A nanobody against prefoldin subunit alpha

This site poses a problem of mixed chemistry. On the helices of prefoldin subunit alpha from a Micrarchaeota archaeon, hydrophobic leucines and a methionine lie among lysines, glutamates and an arginine. A binder has to cover the nonpolar patches while accommodating the charges beside them. No assay stands behind what follows: the structures are predicted, and each outcome is a computed judgement of the interface.

Target sequence: MKQEEILAHARMYSQQKQAVEKEVEKLSVSLMELRNSVKTVEELEENAGLVPIGGGAFVHADLHKEKVVIPIGSGYAKEYTPKDADKEISKRIELTENALKKMRGELGKIDEQMARLEKEYRALKKE

Starting nanobody: EVQLQASGGGLVQAGGSLRLSCAASGSSLIIQLMAWYRQSPGKERELVAKSIGDKTKAADSVKGRFTISNDAAKNTVDLQMNSLKPEDTAVYYCNAYIVQFVSSGVLYAEVWGQGTQVTVSS

The predicted pose of the binder on its target:
């Protein structure tokens, strides 16, 4: 493989790696949020709530109904009972975990290709 | 946005075969669960088969006759229907749960395709 081909492939894999790393980060944050949400849903019947408003701050709220509103795509949201919300959030946790596993596998494959290209580059350059 | 396109329905004689196909279109998405449902007149929509990751499951009523397969790289799921019976006559709907990347993070959605009619004659 010519030096120019090795370098072009390395740039391609580096760009792919950056894209996948960004997606992994978004999925990881979403997973943490989903896990926190399922804990909150399991506690809904106990108290007046604290609603996050950003920057680590909260406001007190009175819970009007034991209903949970979850976005379902395309700008729509659906009301769930706490039991059904637990099921939906748990499904999203599973989907997110599966997506993370797939994406981390993709990162591993990219790293293997980049390592192979580095080995070829070193052989071409001869110390 | 995200759309599901179902195809492959039609009229077939009992004992025959059909292959249904469902393709998801959209950008920056991962499809983790795809399923086929069916609805006969006067009945509720019922699950026929589902695929999540590498795992598949078929309803008892079609087990051994229907096979679901997916191609995550192409965002497609197919339902191979063999040994069709008149009671398999229904509108078949594909369904997907998706994970979509947006600038602010991740969105989750359930999407339904348009139905495709399958009619099995005696």
């Amino acid at each position: 493989m010519k030096q120019e081909e090795i370098l072009a492939h390395a740039r391609m894999y580096s760009q792919q790696k950056q894209a996948v790393e960004k997606e992994v980060e978004k999925l990881s944050v979403s997973l943490m949020e989903l896990r926190n949400s399922v804990k909150t849903v399991e506690e809904l019947e106990e108290n007046a709530g604290l609603v996050p408003i950003g920057g680590g701050a909260f406001v007190h709220a009175d819970l009007h109904k034991e209903k949970v509103v979850i976005p379902i795509g395309s700008g729509y949201a659906k009301e769930y009972t706490p039991k059904d919300a637990d099921k939906e959030i748990s499904k999203r946790i599973e989907l997110t975990e599966n997506a993370l596993k797939k994406m981390r596998g993709e990162l591993g494959k990219i790293d293997e290709q980049m390592a192979r290209l580095e080995k070829e580059y070193r052989a071409l350059k001869k110390e | 946005e995200v759309q599901l396109q179902a195809s492959g329905g039609g009229l077939v004689q009992a004992g025959g075969s059909l292959r249904l196909s469902c393709a998801a279109s959209g950008s920056s998405l991962i499809i983790q669960l795809m399923a086929w449902y069916r609805q006969s007149p006067g009945k509720e929509r019922e699950l026929v088969a589902k695929s999540i990751g590498d795992k598949t499951k078929a309803a008892d009523s079609v087990k051994g006759r229907f096979t679901i397969s997916n191609d995550a790289a192409k965002n497609t799921v197919d339902l191979q229907m063999n040994s069709l019976k008149p009671e398999d006559t229904a509108v078949y709907y594909c369904n997907a749960y998706i994970v979509q990347f947006v600038s602010s993070g991740v969105l989750y959605a359930e999407v339904w395709g348009q139905g495709t009619q399958v009619t099995v004659s005696s």

Residues are numbered sequentially along each chain, not by an antibody scheme. At the start, the nanobody's CDR1 rests on target Leu95, Ala99 and Met103, while CDR3 spans target Glu23 to Leu34 and Lys91 to Thr96. Each candidate modifies the nanobody and is compared with the running best, initially this starting design. Substitutions carry forward only where stated.

Candidate 1. In CDR1, Ile31 to Val accompanies Leu33 to Tyr. Ile31 has no stable target contact, and Leu33 grazes target Leu95. The modelled interaction gets weaker. Val31 stays clear of the target and Tyr33 only brushes Leu95, so the contacts explain little and neither substitution can be singled out.

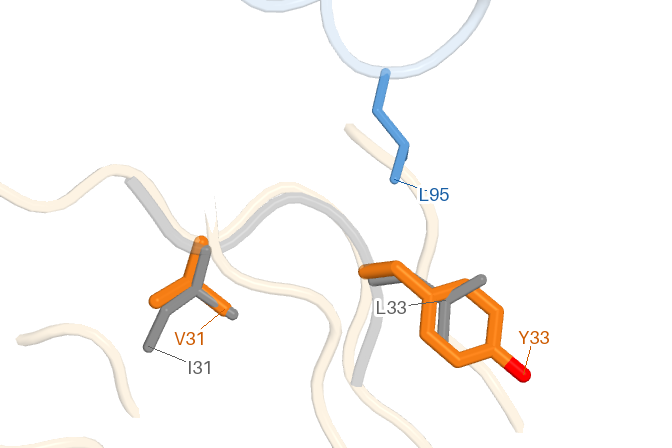
Leu33 to Tyr and Ile31 to Val near target Leu95, with old side chains gray, new ones orange and target residues blue. In every panel, a dashed line is a polar contact in that particular model; a bond that most other predictions lack is treated as absent in the text.

Candidate 2. Ser103 to Gly and Gly105 to Pro alter two CDR3 residues that lightly touch target Lys26. The predicted effect is strongly negative, and the complex can no longer be modelled with confidence. Glycine frees the backbone and proline restricts it, so either might disturb the loop's shape.

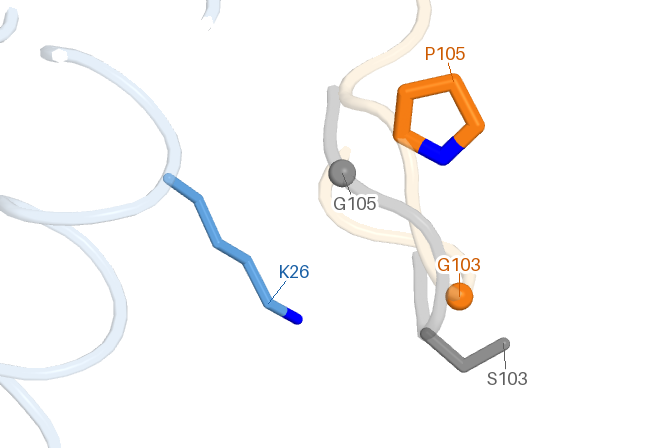
Gly105 to Pro and Ser103 to Gly beside target Lys26.

Candidate 3. Ile52 to Val in CDR2 comes with Glu110 to Asp in CDR3. Ile52 skims target Glu94 and Asn98, and Glu110 skims target Ile72. The pair weakens the modelled interaction. Val52 loses touch with the target, while Asp110 forms a backbone-to-backbone hydrogen bond with Ile72, which apparently does not offset the cost of shortening these side chains.

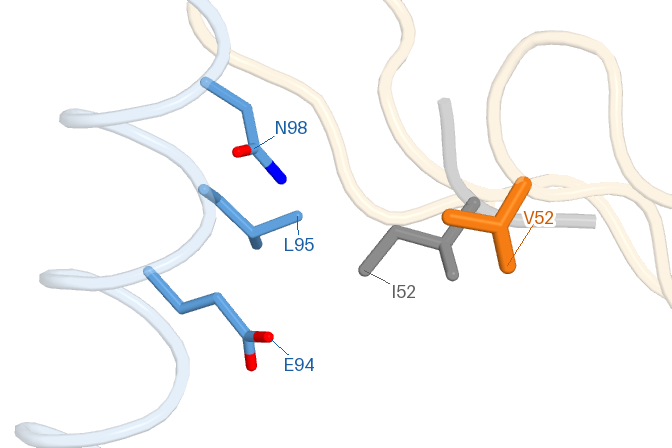
Ile52 to Val near target Glu94, Leu95 and Asn98.

Candidate 4. Ile52 to Lys places a positive charge at the CDR2 position that grazes target Glu94 and Asn98. The modelled interaction gets much weaker, leaving no reliable placement of the nanobody. Despite the nearby glutamate, lysine may be unwelcome on a lysine-rich helix, or the nanobody may need isoleucine's branched hydrophobic bulk.

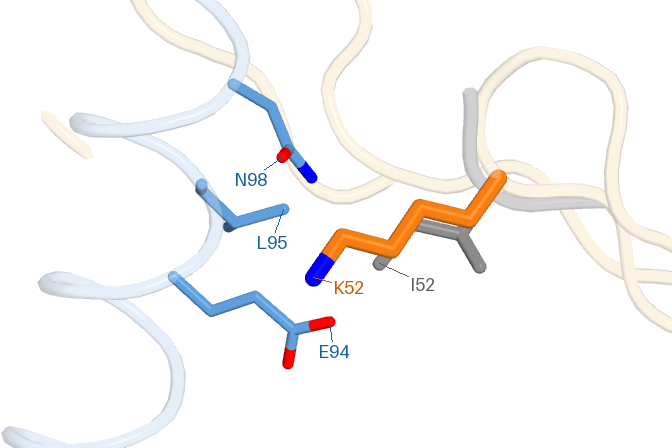
Ile52 to Lys, overlaid on the earlier design's pose, with target Glu94, Leu95 and Asn98.

Candidate 5. Two CDR3 substitutions are combined, Val99 to Thr and Glu110 to Asp. The original residues make marginal contact with target Leu27 and Ile72, respectively. The predicted effect is sharply negative, and the binding arrangement becomes uncertain. A hydroxyl facing leucine is a plausible liability, though Asp110 may share the blame.

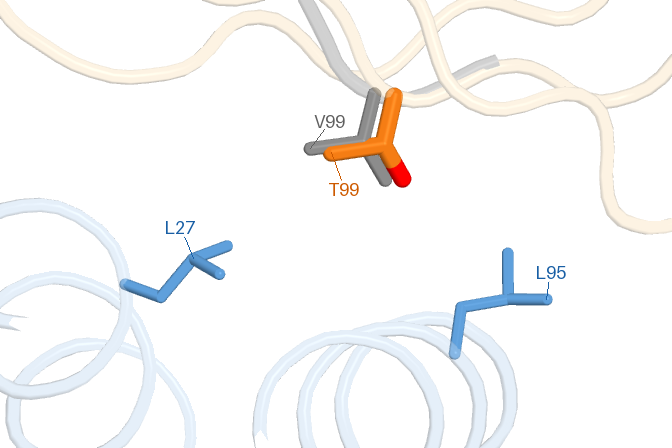
Val99 to Thr near target Leu27 and Leu95.

Candidate 6. Ile30 to Ser in CDR1 is paired with Val99 to Ile in CDR3. Ile30 lies against target Met103, while Val99 just reaches target Leu27. The modelled interaction gets stronger, and both substitutions enter the running best. Ser30 merely brushes target Ala99, but Ile99 now presses against Leu27. Its extra carbon plausibly improves the hydrophobic fit, although the two substitutions are not tested apart.

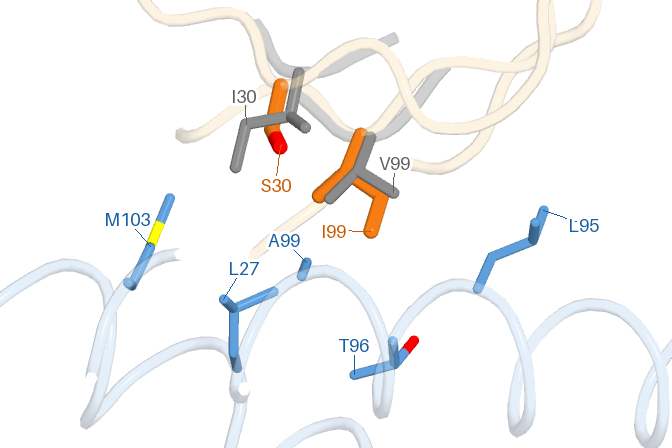
Val99 to Ile and Ile30 to Ser among target Leu27, Leu95, Thr96, Ala99 and Met103.

Candidate 7. Ser103 to Glu adds a negative charge where CDR3 grazes target Lys26. The predicted effect is neutral. Glu103 touches the lysine just as lightly and forms no salt bridge, suggesting that a nearby opposite charge is not enough by itself.

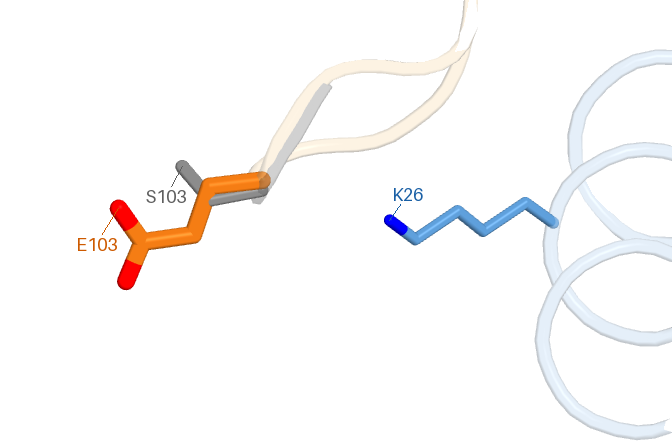
Ser103 to Glu beside target Lys26.

Candidate 8. Gly53 to Asp adds a side chain at a CDR2 position with no consistent target contact. The modelled interaction is essentially unchanged. Asp53 reaches the edge of target Lys102, probably too loosely to matter in this design.

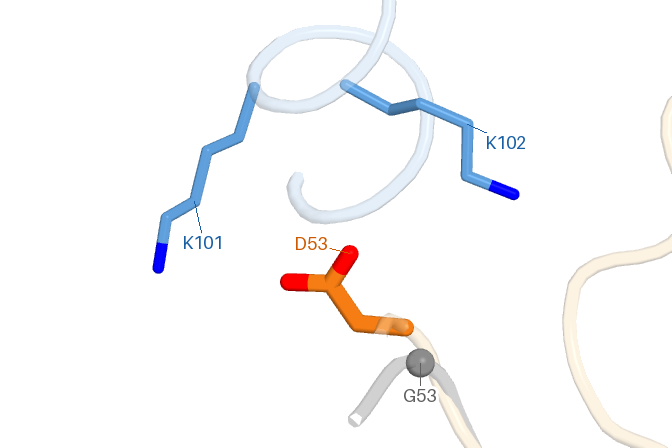
Gly53 to Asp near target Lys101 and Lys102.

Candidate 9. Ser30 to Asp in CDR1 joins Gly105 to Leu in CDR3. The old residues brush target Ala99 and Lys26, respectively. Together they have a negative predicted effect. Asp30 grazes target Met103, and Leu105 holds no lasting contact. The nanobody's Leu33 and Ile52 gain packing around target Leu95, but its Val102 loses a backbone hydrogen bond to Lys26, perhaps because replacing glycine reshapes CDR3.

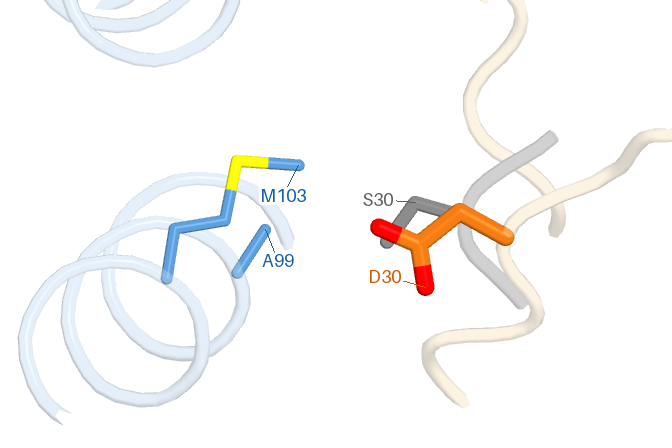
Ser30 to Asp near target Ala99 and Met103.

Candidate 10. Ser30 to Asn and Ser103 to Asn enlarge residues that skim target Ala99 and Lys26, respectively. The modelled interaction holds about steady. Asn30 drifts out of contact and Asn103 still skims Lys26, so both positions seem tolerant of a polar amide. Elsewhere, the nanobody's Leu33 settles against target Leu95 and its Ile52 against Asn98, without net benefit.

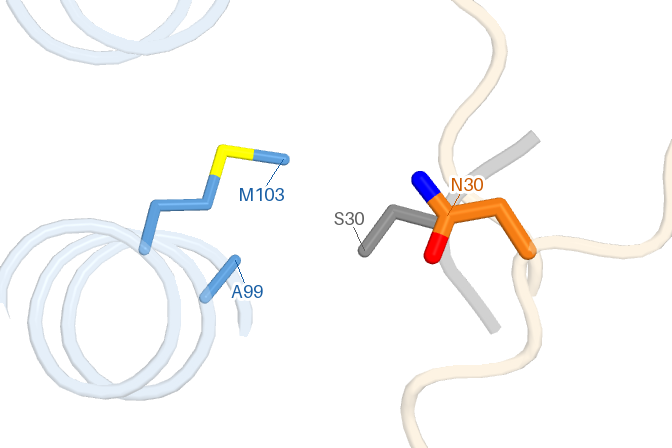
Ser30 to Asn near target Ala99 and Met103.

Candidate 11. Leu33 to Tyr is made alone, at a CDR1 position in light contact with target Lys91 and Leu95. The predicted effect is positive, and Tyr33 joins the running best. Its ring packs against both residues, probably covering the leucine and the lysine's hydrocarbon stem more fully. The nanobody's Gln32 also gains packing on target Asn98, and its Ile99 on Leu95. The contrast with candidate 1 could reflect Val31 there or the substitutions adopted since.

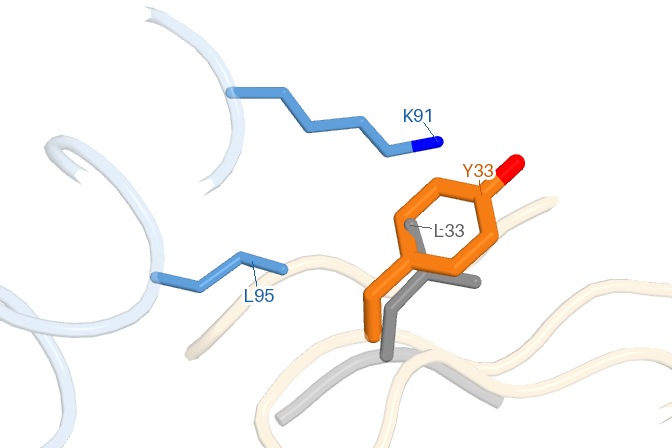
Leu33 to Tyr beside target Lys91 and Leu95.

Candidate 12. Tyr33 to Glu is combined with Gly53 to Tyr. Tyr33 covers target Lys91 and Leu95, and Gly53 now grazes target Asn98. There is little net change in the modelled interaction. Glu33 forms a salt bridge with Lys91, and Tyr53 lies across target Asn98, Lys101 and Lys102. These gains may cancel the loss of ring packing at position 33, of the nanobody's Gln32 contact with Asn98, and of its Tyr97 hydrogen bond to target Glu88.

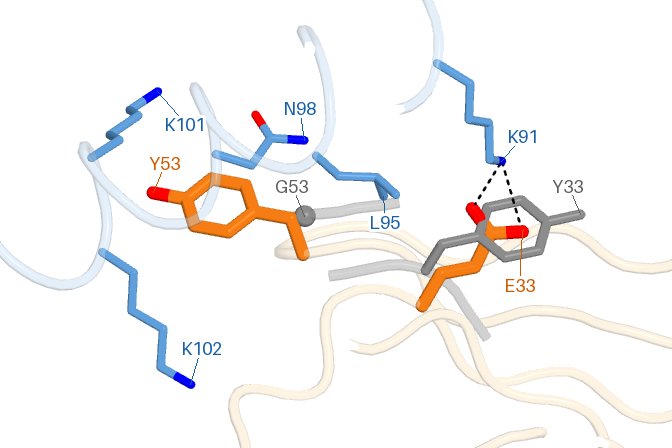
Gly53 to Tyr and Tyr33 to Glu with target Lys91, Leu95, Asn98, Lys101 and Lys102.

Candidate 13. Phe101 to Val and Ser103 to Leu both fall in CDR3. Phe101 packs against target Glu23, Lys26, Leu27 and Met103, while Ser103 brushes Lys26. The modelled interaction gets weaker. Val101 keeps three of those partners but misses Met103, and the nanobody's Gln32 leaves target Asn98. Leu103 adds a backbone hydrogen bond to Lys26 and Val106 packs more widely, yet neither seems to replace the ring's reach between helices.

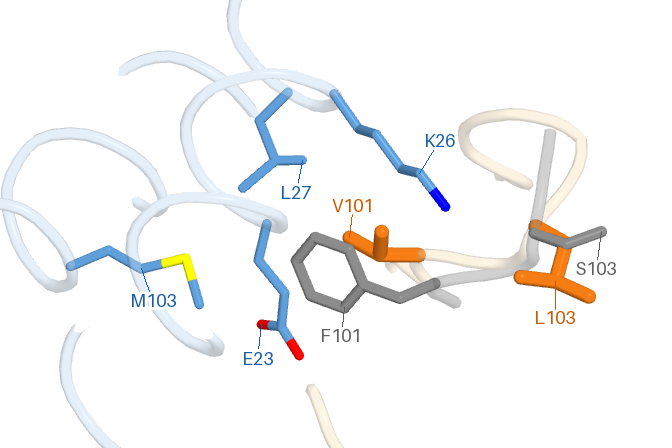
Phe101 to Val and Ser103 to Leu with target Glu23, Lys26, Leu27 and Met103.

Candidate 14. Gly105 to Glu and Val106 to Leu change CDR3 neighbours at target Lys26, which the glycine skims and the valine packs against. A strongly negative predicted effect follows. Glu105 finds no steady partner, though Leu106 extends to target Leu27 and the nanobody's Ser103 gains a backbone hydrogen bond to Lys26. These contacts do not explain the drop. Losing glycine is a suspect, as in candidates 2 and 9, but is never isolated.

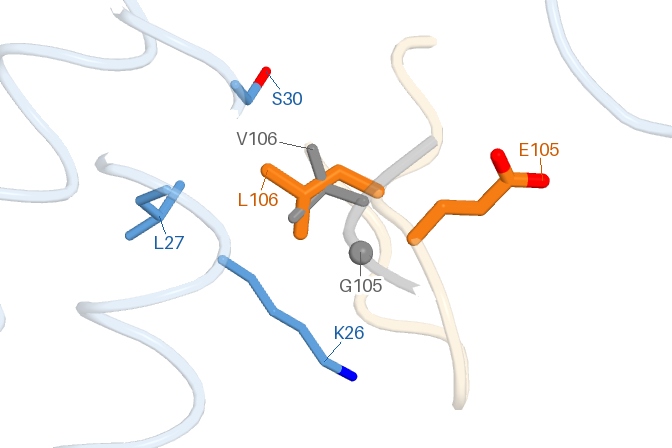
Val106 to Leu and Gly105 to Glu near target Lys26, Leu27 and Ser30.

Candidate 15. Leu29 to Phe in CDR1 accompanies Gly53 to Asp in CDR2. Leu29 has no stable target contact, and Gly53 grazes target Asn98. The modelled interaction strengthens, so both are carried forward. Phe29 stays off the target, whereas Asp53 hydrogen-bonds to Asn98 and forms a salt bridge with target Lys102. The nanobody's Tyr33 gains a hydrogen bond to target Lys91, while its Gln32 and Ile99 lose some packing. Since Asp53 alone was neutral in candidate 8, its new bonds may depend on Phe29 or Tyr33.

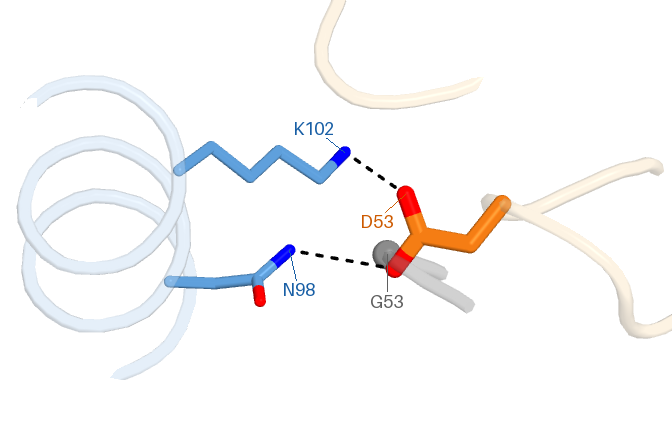
Gly53 to Asp beside target Asn98 and Lys102.

Candidate 16. Asp53 to Asn in CDR2 is paired with Tyr97 to Lys in CDR3. Asp53 engages target Asn98 and Lys102, while Tyr97 hydrogen-bonds to target Glu88 and Arg92 and packs against Lys91 and Leu95. The modelled interaction gets far weaker, and no dependable complex emerges. Asparagine cannot keep the salt bridge, and lysine replaces a ring with a positive charge beside basic residues. Either could be responsible.

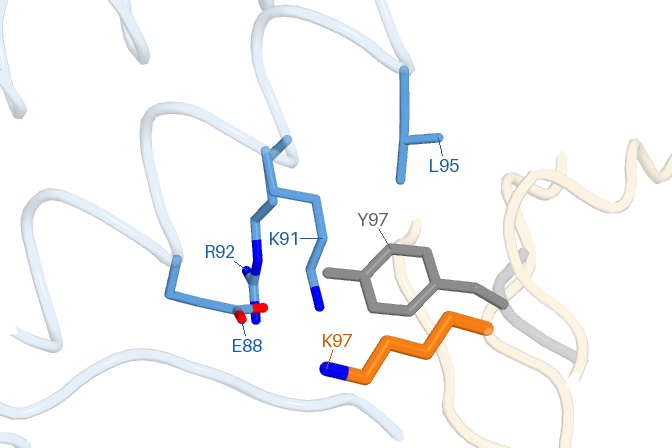
Tyr97 to Lys with target Glu88, Lys91, Arg92 and Leu95.

Candidate 17. Tyr33 to His shrinks the CDR1 ring that covers target Lys91 and Leu95 and hydrogen-bonds to the lysine. The predicted effect is negative. His33 only grazes both residues and lacks the hydrogen bond. Like leucine before it, histidine probably lacks tyrosine's reach.

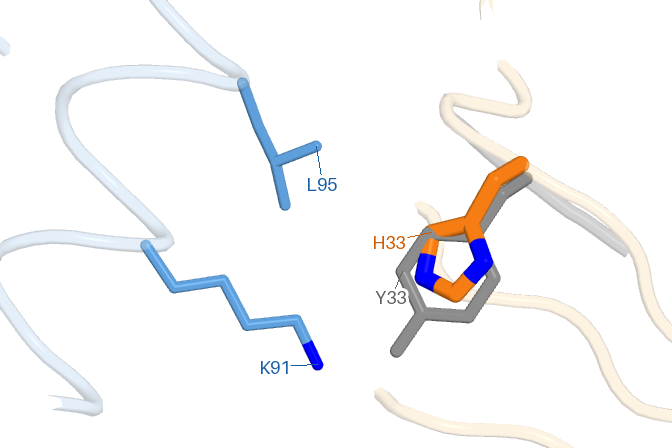
Tyr33 to His beside target Lys91 and Leu95.

The best design overall is candidate 15, with a far stronger modelled interaction than the start and a confidently predicted interface. It carries Leu29 to Phe, Ile30 to Ser, Leu33 to Tyr, Gly53 to Asp and Val99 to Ile.

Final nanobody: EVQLQASGGGLVQAGGSLRLSCAASGSSFSIQYMAWYRQSPGKERELVAKSIDDKTKAADSVKGRFTISNDAAKNTVDLQMNSLKPEDTAVYYCNAYIIQFVSSGVLYAEVWGQGTQVTVSS

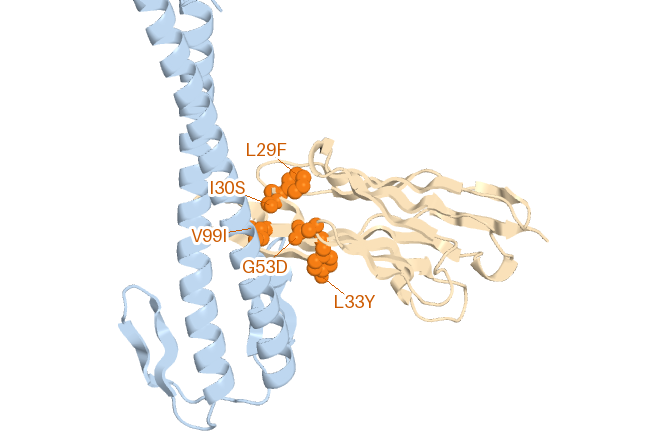
The whole final complex, with the target pale blue, the nanobody pale orange and side chains that differ from the start as orange spheres.

The predictions favor a binder that covers this target's leucines while bonding to the polar groups around them. At target Lys91 and Leu95, that means tyrosines at nanobody positions 33 and 97, with position 33 the best supported by single substitutions. Around target Leu27, they favor hydrophobic bulk: Ile99, and a Phe101 ring that also reaches target Met103. Asp53 suits target Asn98 and Lys102 when its surroundings allow close pairing. The nanobody's Val102 backbone bonds to target Lys26, and its Tyr108, never varied, bonds to target Ser30 and Thr96.

Nanobody position 103 tolerates several polar side chains. The predictions disfavor lysine at 52 and histidine at 33. On the less certain evidence of paired substitutions, they also argue against lysine at 97, threonine at 99, a small residue at 101 and any replacement of Gly105.